Interviewer: The target is the restriction endonuclease type IV Mrr domain-containing protein from Emticicia aquatilis.

Target sequence: MKDSTIYEPNEISKYDTYNLQSWVNLINKKFSIKMDFIDACALTIYKDNNNLKFIHHNDFEKLVNKLFTFLGYEVEPTKATRDGGYDALIIKNGFIPVHQLLECKSFQKEKKVNISQFRSFIQVVEENRVHGGVMVTNTDFTKDVIEKVKTLYKKIKLINGIEVLRLIKNYCESFLLKYILPNSIEFN

Starting minibinder: GVEIDIDVVIVDDPDDVTVFVDVEVTNLDDPDDVANISVKLTIEKDDGDFDYIVGVITSFLIDRIAHAVLAELDADGDLAVQVFVRIERN

Predicted complex (target, then binder):
């Protein structure tokens, strides 16, 4: 209210509570946000988890690479064509850096990563100078893959669609929403 | 009370889609007392299904901006607020 309309508190300064010019931080605020396509994909899956089922394979690979980068890995992608039977080299830095191969398998239907696909990846891991590997899917692994991984000499991590959704949720809530759509469009 | 007018314009260019969100907050008891917020979101194009993603992201952006504005205006929930949203795509 602009005029001397009565406020519940008895102080004159309180009559200006609803004056929009007292919101100095709101007046003429301009924000410019830039988002790449993969970040838009992440937010889309974050809003409706069912969208993970429909992601194109190349977009899934790029998304997974971003998730690992966010988790602190150095990610060295291969070319889009199949080079050497894996999608990326990932490096976890520390006192002794750990080198792992990364392979993504995505399906647009209810299909699981089977033992043949898993064994093909294991052969590539064994042929390379790496400490192990990570296999990521938007769906799931068959039971025999889950059991087989426990028997391997080199460490292989399996990440299924449920885990991918958890990583996307963390990525969006810890990073994207803070930079693209901040919880605090600060009006101070 | 307060009126919030949210105008959204989606511009489809060869390399990008740009979403312009202009928010005007008007004091209904003094219509010359107005606050403005402008948000420009640029999304780089890729080979994928871009129109679906743009629709979802635009809706998300509108919801976030509206919640941020309402939280700043009415922390206690006592303020009468009217919200209008208009979306244009070219």
């Amino acid at each position: 209210m602009k005029d001397s309309t009565i406020y519940e508190p008895n102080e004159i300064s309180k009559y200006d509570t609803y004056n929009l010019q007292s919101w100095v931080n709101l007046i003429n605020k301009k924000f410019s946000i830039k988002m790449d396509f993969i970040d838009a994909c992440a937010l889309t899956i974050y809003k409706d988890n069912n969208n993970l089922k429909f992601i194109h394979h190349n977009d899934f690979e790029k998304l997974v690479n971003k998730l690992f980068t966010f988790l602190g890995y150095e990610v060295e992608p291969t070319k889009a064509t199949r080079d050497g039977g894996y999608d990326a080299l990932i490096i976890k830095n520390g006192f002794i850096p750990v080198h792992q191969l990364l392979e993504c398998k995505s399906f647009q239907k209810e299909k699981k990563v089977n033992i043949s696909q898993f064994r093909s990846f294991i052969q590539v891991v064994e042929e390379n100078r790496v400490h192990g590997g990570v296999m990521v899917t938007n769906t799931d692994f068959t039971k025999d893959v889950i059991e087989k991984v426990k028997t391997l000499y080199k460490k292989i991590k399996l990440i299924n669609g449920i885990e991918v959704l958890r990583l996307i949720k963390n990525y969006c809530e810890s990073f994207l929403l803070k930079y693209i759509l901040p919880n605090s469009i600060e009006f101070n | 009370g307060v009126e919030i007018d949210i105008d959204v314009v989606i511009v489809d260019d060869p390399d990008d889609v740009t979403v312009f969100v202009d928010v005007e907050v008007t004091n209904l008891d003094d219509p010359d007392d107005v606050a403005n917020i402008s948000v420009k979101l640029t999304i780089e194009k890729d080979d994928g299904d871009f129109d679906y993603i743009v629709g979802v992201i635009t809706s998300f952006l509108i919801d976030r901006i509206a919640h941020a504005v309402l939280a700043e205006l009415d922390a206690d929930g006592d303020l009468a607020v009217q919200v209008f949203v208009r979306i244009e795509r070219n």

Designer: The structures here are computed, and every effect on binding is a judgment drawn from a model's assessment of the interface, with nothing measured.

Interviewer: What do I43Q, I57Y and I65L do to the starting binder?

Designer: They bring a large predicted loss, and the model cannot place the variant reliably. Binder I57, in helix 1, originally rests against target M35, A40 and L43, while the other two positions make only glancing contact. Tyrosine may be too bulky there, though all three substitutions remain suspects.

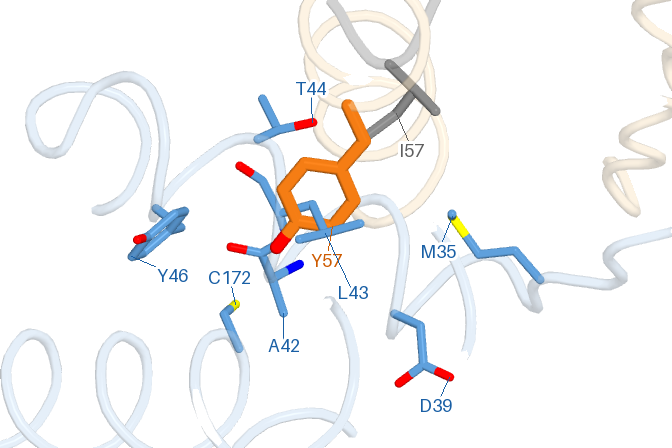
I57Y on the earlier design's pose near target M35, L43 and T44, with the old side chain gray, the new one orange and target residues blue. Dashes in these pictures mark polar contacts in a single prediction; some don't hold up in repeat predictions, and the text doesn't count them.

Interviewer: How about N27I, I37Q, F50E and Y52Q?

Designer: Predicted binding is sharply reduced, again without a trustworthy pose. In the starting design, binder I37 lies against target L26, K29, F31 and F187, and binder F50 against target F37. Making both polar could cost hydrophobic contact, but the cause isn't isolated.

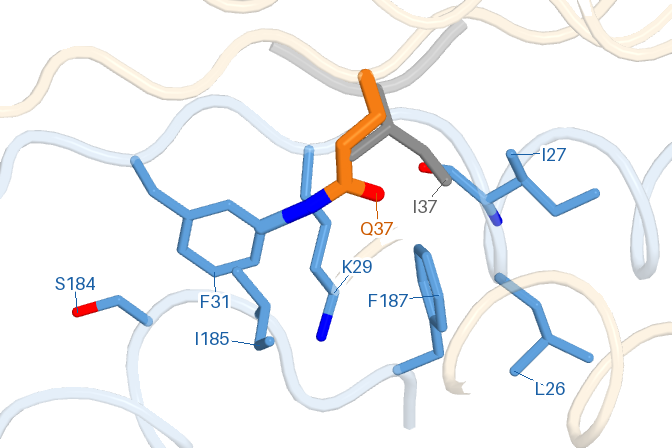
I37Q near target L26, K29, F31 and F187.

Interviewer: And D30E, L41Q and D49E?

Designer: This variant is predicted to bind far more weakly, and its placement is uncertain. The two loop aspartates have no lasting target contact, whereas binder L41, in strand 3, sits against target I33. A polar amide on that nonpolar surface is the likeliest problem.

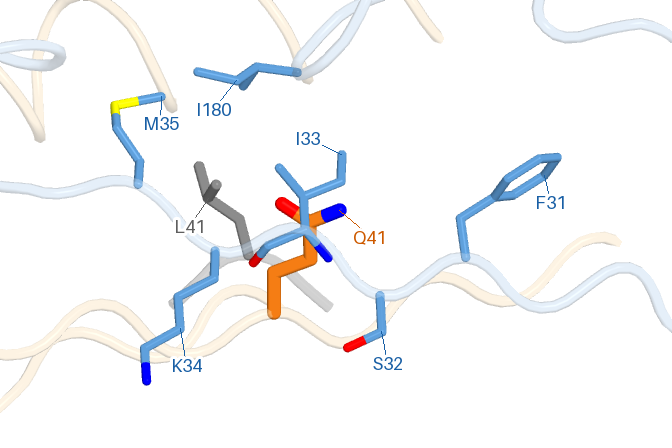
L41Q on the earlier design's pose, near target F31, I33 and M35.

Interviewer: What happens with D46G and Y52Q?

Designer: Predicted binding is improved, and this becomes the incumbent, the design to beat. Binder loop residue D46 forms a salt bridge with target K62 but also sits near the like-charged target D59, and glycine removes both interactions. In the helix, Q52 hydrogen-bonds to target N51, where tyrosine simply packed. Either substitution could help, though the pose shifts and binder D47 now approaches target D59.

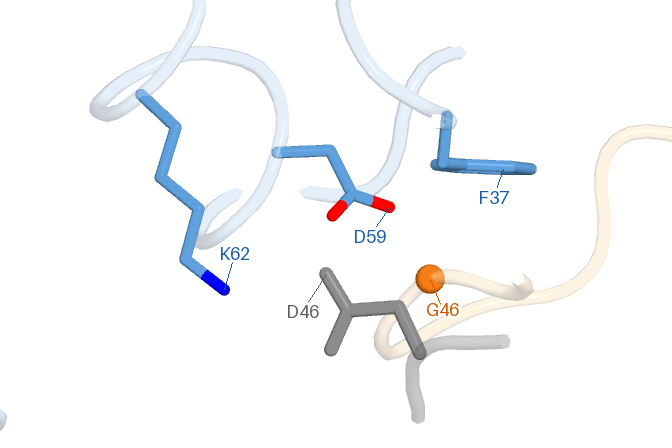
D46G near target F37, D59 and K62.

Interviewer: What about I37Q, S38D and I43M on that background?

Designer: A predicted gain, so all three carry forward. Along binder strand 3, M43 fits against target M35 and F37, which isoleucine only grazed. D38 lies beside target K30, a plausible charge match, although it loses a backbone hydrogen bond to target K29. Q37 keeps contact with target F31, so glutamine is tolerable in this setting.

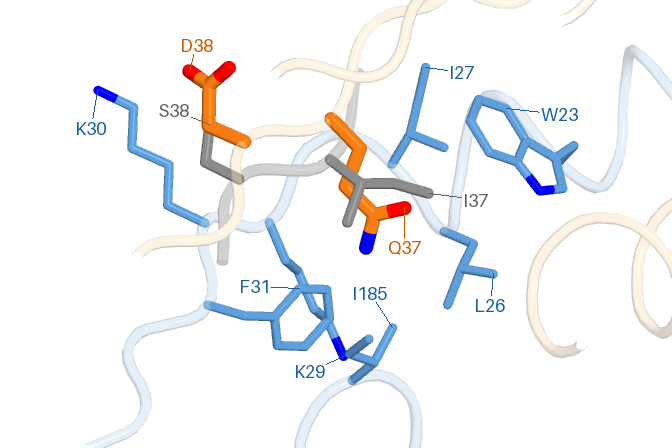
I37Q and S38D near target I27, K29, K30 and F31.

Interviewer: Then E44Q, L73P and V83I?

Designer: The predicted loss is large, and the binder adopts a different pose. Binder L73 rests on target W23, a contact that proline loses, and Q44 has no steady partner. Lacking a backbone NH, proline may also disrupt the helix.

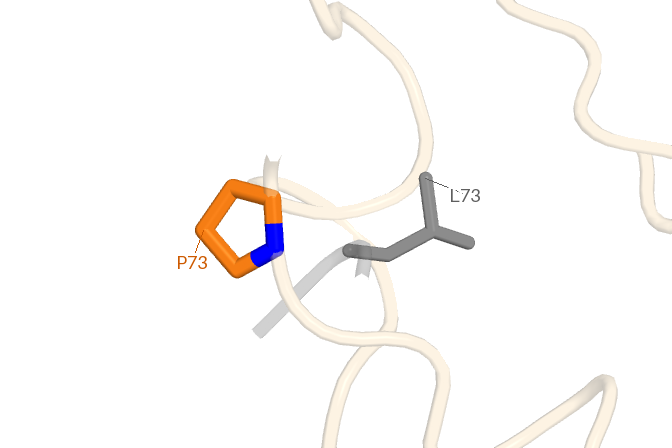
L73P with the old binder laid onto the new pose, where no target residue is near enough to draw.

Interviewer: How do L61K and L70R fare?

Designer: Predicted binding is greatly reduced, with no convincing complex. In the incumbent, binder L61 brushes target I33 and L181, and binder L70 makes no regular contact. A charge at 61 might sit poorly among nonpolar groups or unsettle the binder's own fold.

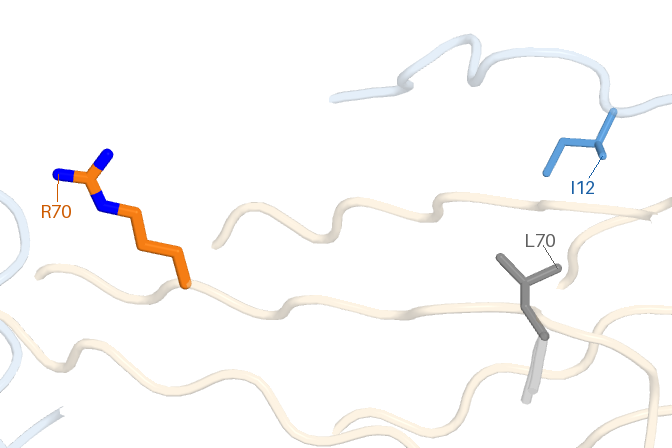
L70R on the earlier design's pose, near target I12.

Interviewer: What comes of Q37I, F50M, F60L and L70E?

Designer: The variant is predicted to bind more tightly and replaces the incumbent. Binder I37 returns a hydrocarbon side chain to target F31, and M50 settles on target F37. Binder L60 keeps target L43 and K47 but gives up L177, while E70 stays clear of the interface. Binder I57 also regains target M35. Smaller helix side chains may seat better, but no single substitution can take the credit.

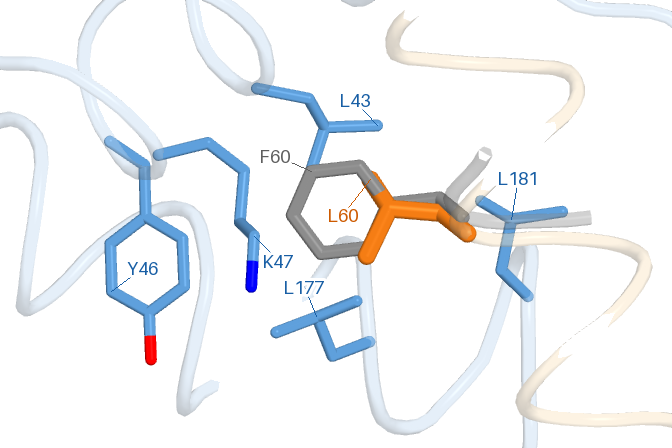
F60L near target L43, K47 and L177.

Interviewer: And V34Y, I57F, E70L and L79N?

Designer: They give a large predicted loss and no dependable pose. An aromatic ring again replaces binder I57, which suggests limited room among target M35, A40 and L43. However, L79N also removes a leucine that lies against target Y15 and Y18.

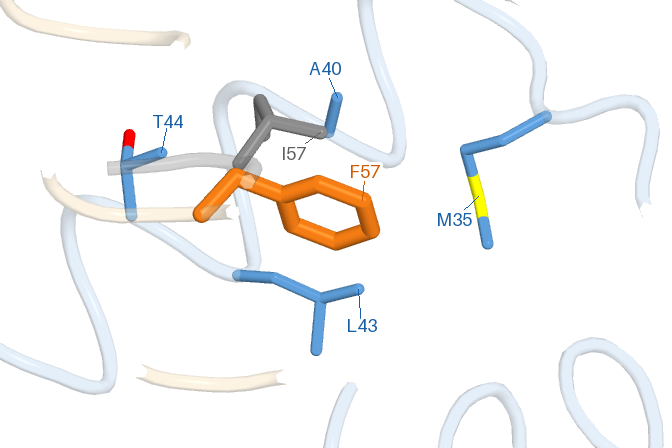
I57F near target M35, A40, L43 and T44.

Interviewer: What about N27L, I57L, I65Y and E72P?

Designer: Predicted binding is reduced, and the pose moves. Binder L57 keeps target M35 and A40 but loses L43, hinting that shape matters as well as size. In strand 2, binder L27 cannot make asparagine's hydrogen bond to the backbone of target Y18. Binder Y65 and P72 barely reach the target, and the proline may strain the helix.

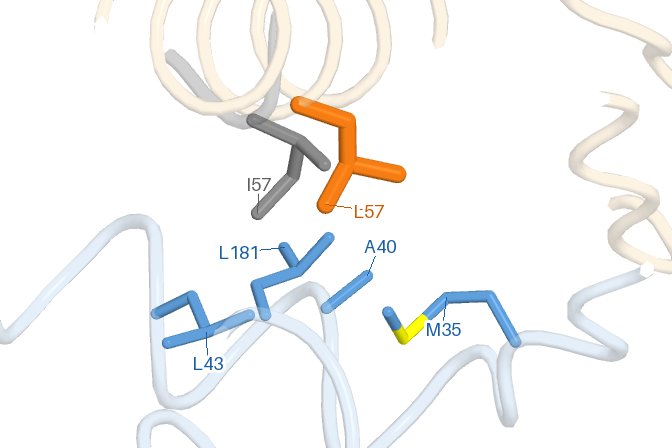
I57L near target M35, A40 and L43.

Interviewer: What do D29N and L60F do?

Designer: This pair is predicted to bind more weakly. Binder F60 reaches target Y46 and L177 in addition to L43 and K47, so wider contact doesn't guarantee a gain. Meanwhile, the binder's loop loses the hydrogen bond from D29 to target T17. Either that loss or the larger ring could be responsible.

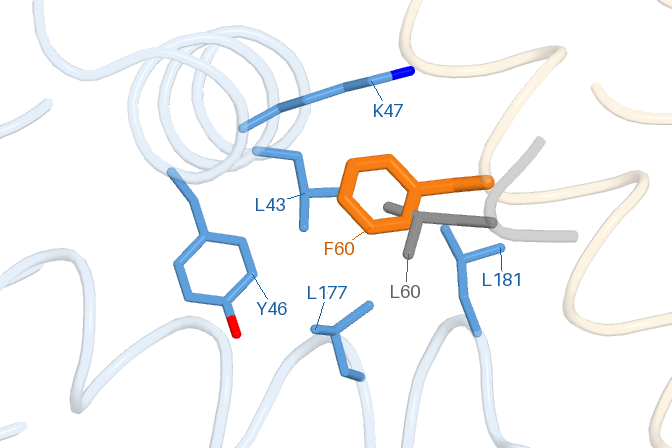
L60F near target L43, Y46, K47 and L177.

Interviewer: How about M43I and V54T?

Designer: Predicted binding is improved, giving a new incumbent. The local contacts don't explain it: binder I43 only grazes target M35 and A40, and T54 has no steady partner. The pose shifts, however, bringing binder N27 and D33 against target W23 and binder L60 against target L181, so the benefit may be indirect.

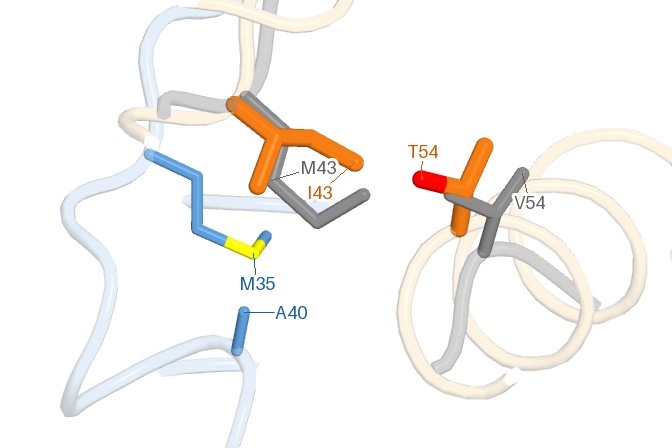
M43I and V54T with target M35 and A40.

Interviewer: And E44D, G46D, V56A and R64V?

Designer: Predicted binding is heavily reduced, with a shifted pose. Binder R64 hydrogen-bonds to the backbone of target L177 and L181 and lies along P182 and N183. Short, nonpolar valine keeps none of that, making it a strong suspect. Binder A56 also loses target K47 and binder D44 loses target D36, while binder D46 restores both the salt bridge and the nearby like charge.

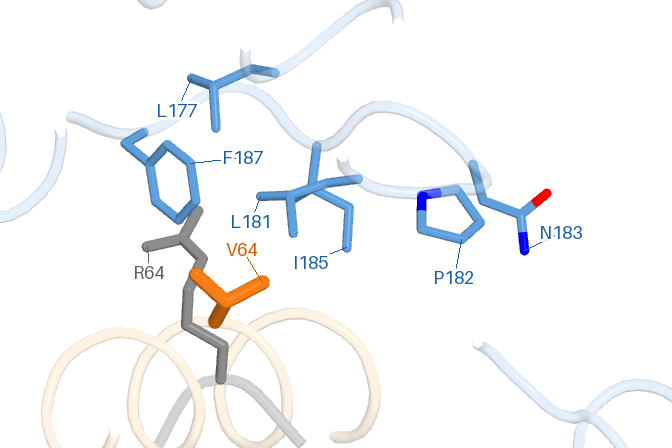
R64V near target L177, L181, P182 and N183.

Interviewer: What happens with K40E and I53F?

Designer: The result is a large predicted loss. Binder E40 retains the backbone hydrogen bonds to target F31 and I33, though its charge is reversed. Binder F53 trades target A40 for C41, and binder D47 loses its hold on target H56. The ring may crowd the helices, but the charge change can't be excluded.

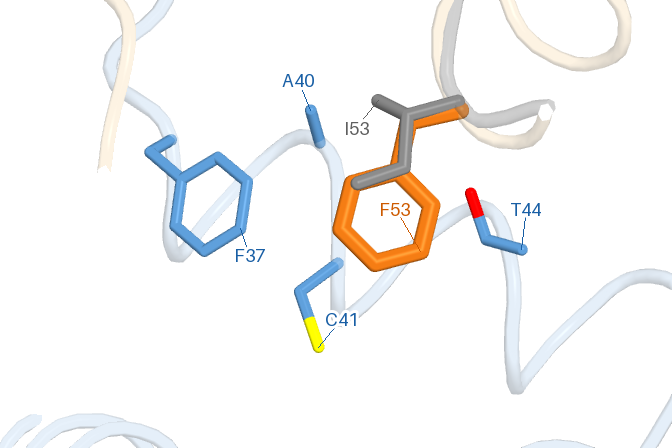
I53F near target F37, A40, C41 and T44.

Interviewer: Then D30N, L41V and L60G?

Designer: That variant is predicted to bind much more weakly. Binder V41 still meets target I33, and N30, like the aspartate, has no steady contact. Glycine at 60 loses target L43 and L181 and hardly reaches K47, and the pose shifts. It probably leaves a cavity and loosens the helix.

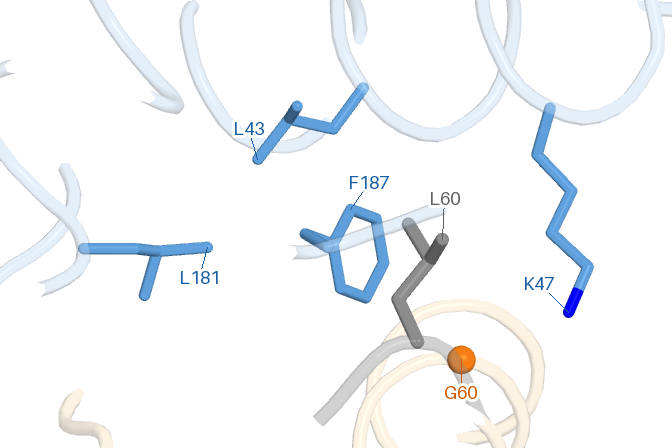
L60G near target L43, K47 and L181.

Interviewer: What about N36D, D38S and T42E?

Designer: Predicted binding is essentially unchanged, so the incumbent stays. All three binder positions keep their backbone hydrogen bonds, to target N28, K29, F31, I33 and M35, and binder E42 adds contact with target K34. Pairing through the main chain plausibly explains this tolerance.

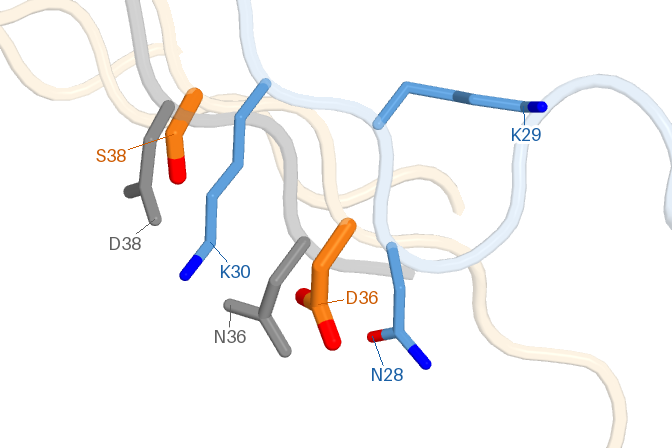
N36D and D38S near target N28, K29 and K30.

Interviewer: Which design comes out best overall?

Designer: The incumbent left by M43I and V54T, which has a confidently modelled interface and a large predicted gain over the start. Its net substitutions are S38D, D46G, F50M, Y52Q, V54T, F60L and L70E.

Final sequence: GVEIDIDVVIVDDPDDVTVFVDVEVTNLDDPDDVANIDVKLTIEKGDGDMDQITGVITSLLIDRIAHAVEAELDADGDLAVQVFVRIERN

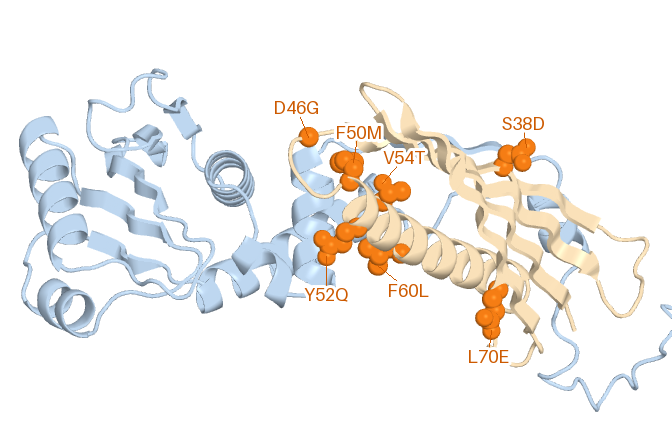
The final complex, with the target pale blue, the binder pale orange and side chains that differ from the start as orange spheres.

Interviewer: What does this target want from a binder?

Designer: The predictions favor a strand that pairs with target N28 through M35 using the backbone of binder positions 36, 38, 40, 42 and 44. Positions 36, 38 and 42 accept different polar side chains, while nonpolar I37, V39 and L41 cover target F31 and I33.

Alongside it, they favor a helix with medium-sized hydrophobic residues, M50, I53, V56, I57 and L60, against target F37, A40, L43, T44 and K47. Binder Q52 offers a hydrogen bond to target N51, R64 reaches the target backbone at L177 and L181, and L73 rests on target W23. Glycine at binder 46 avoids one acidic side chain near target D59.

They argue against aromatic rings at binder 53 or 57, polar or charged residues at 41 or 61, stripping down 60 or 64, and prolines in the helix. Each of those comes with other substitutions, so these warnings remain inferences.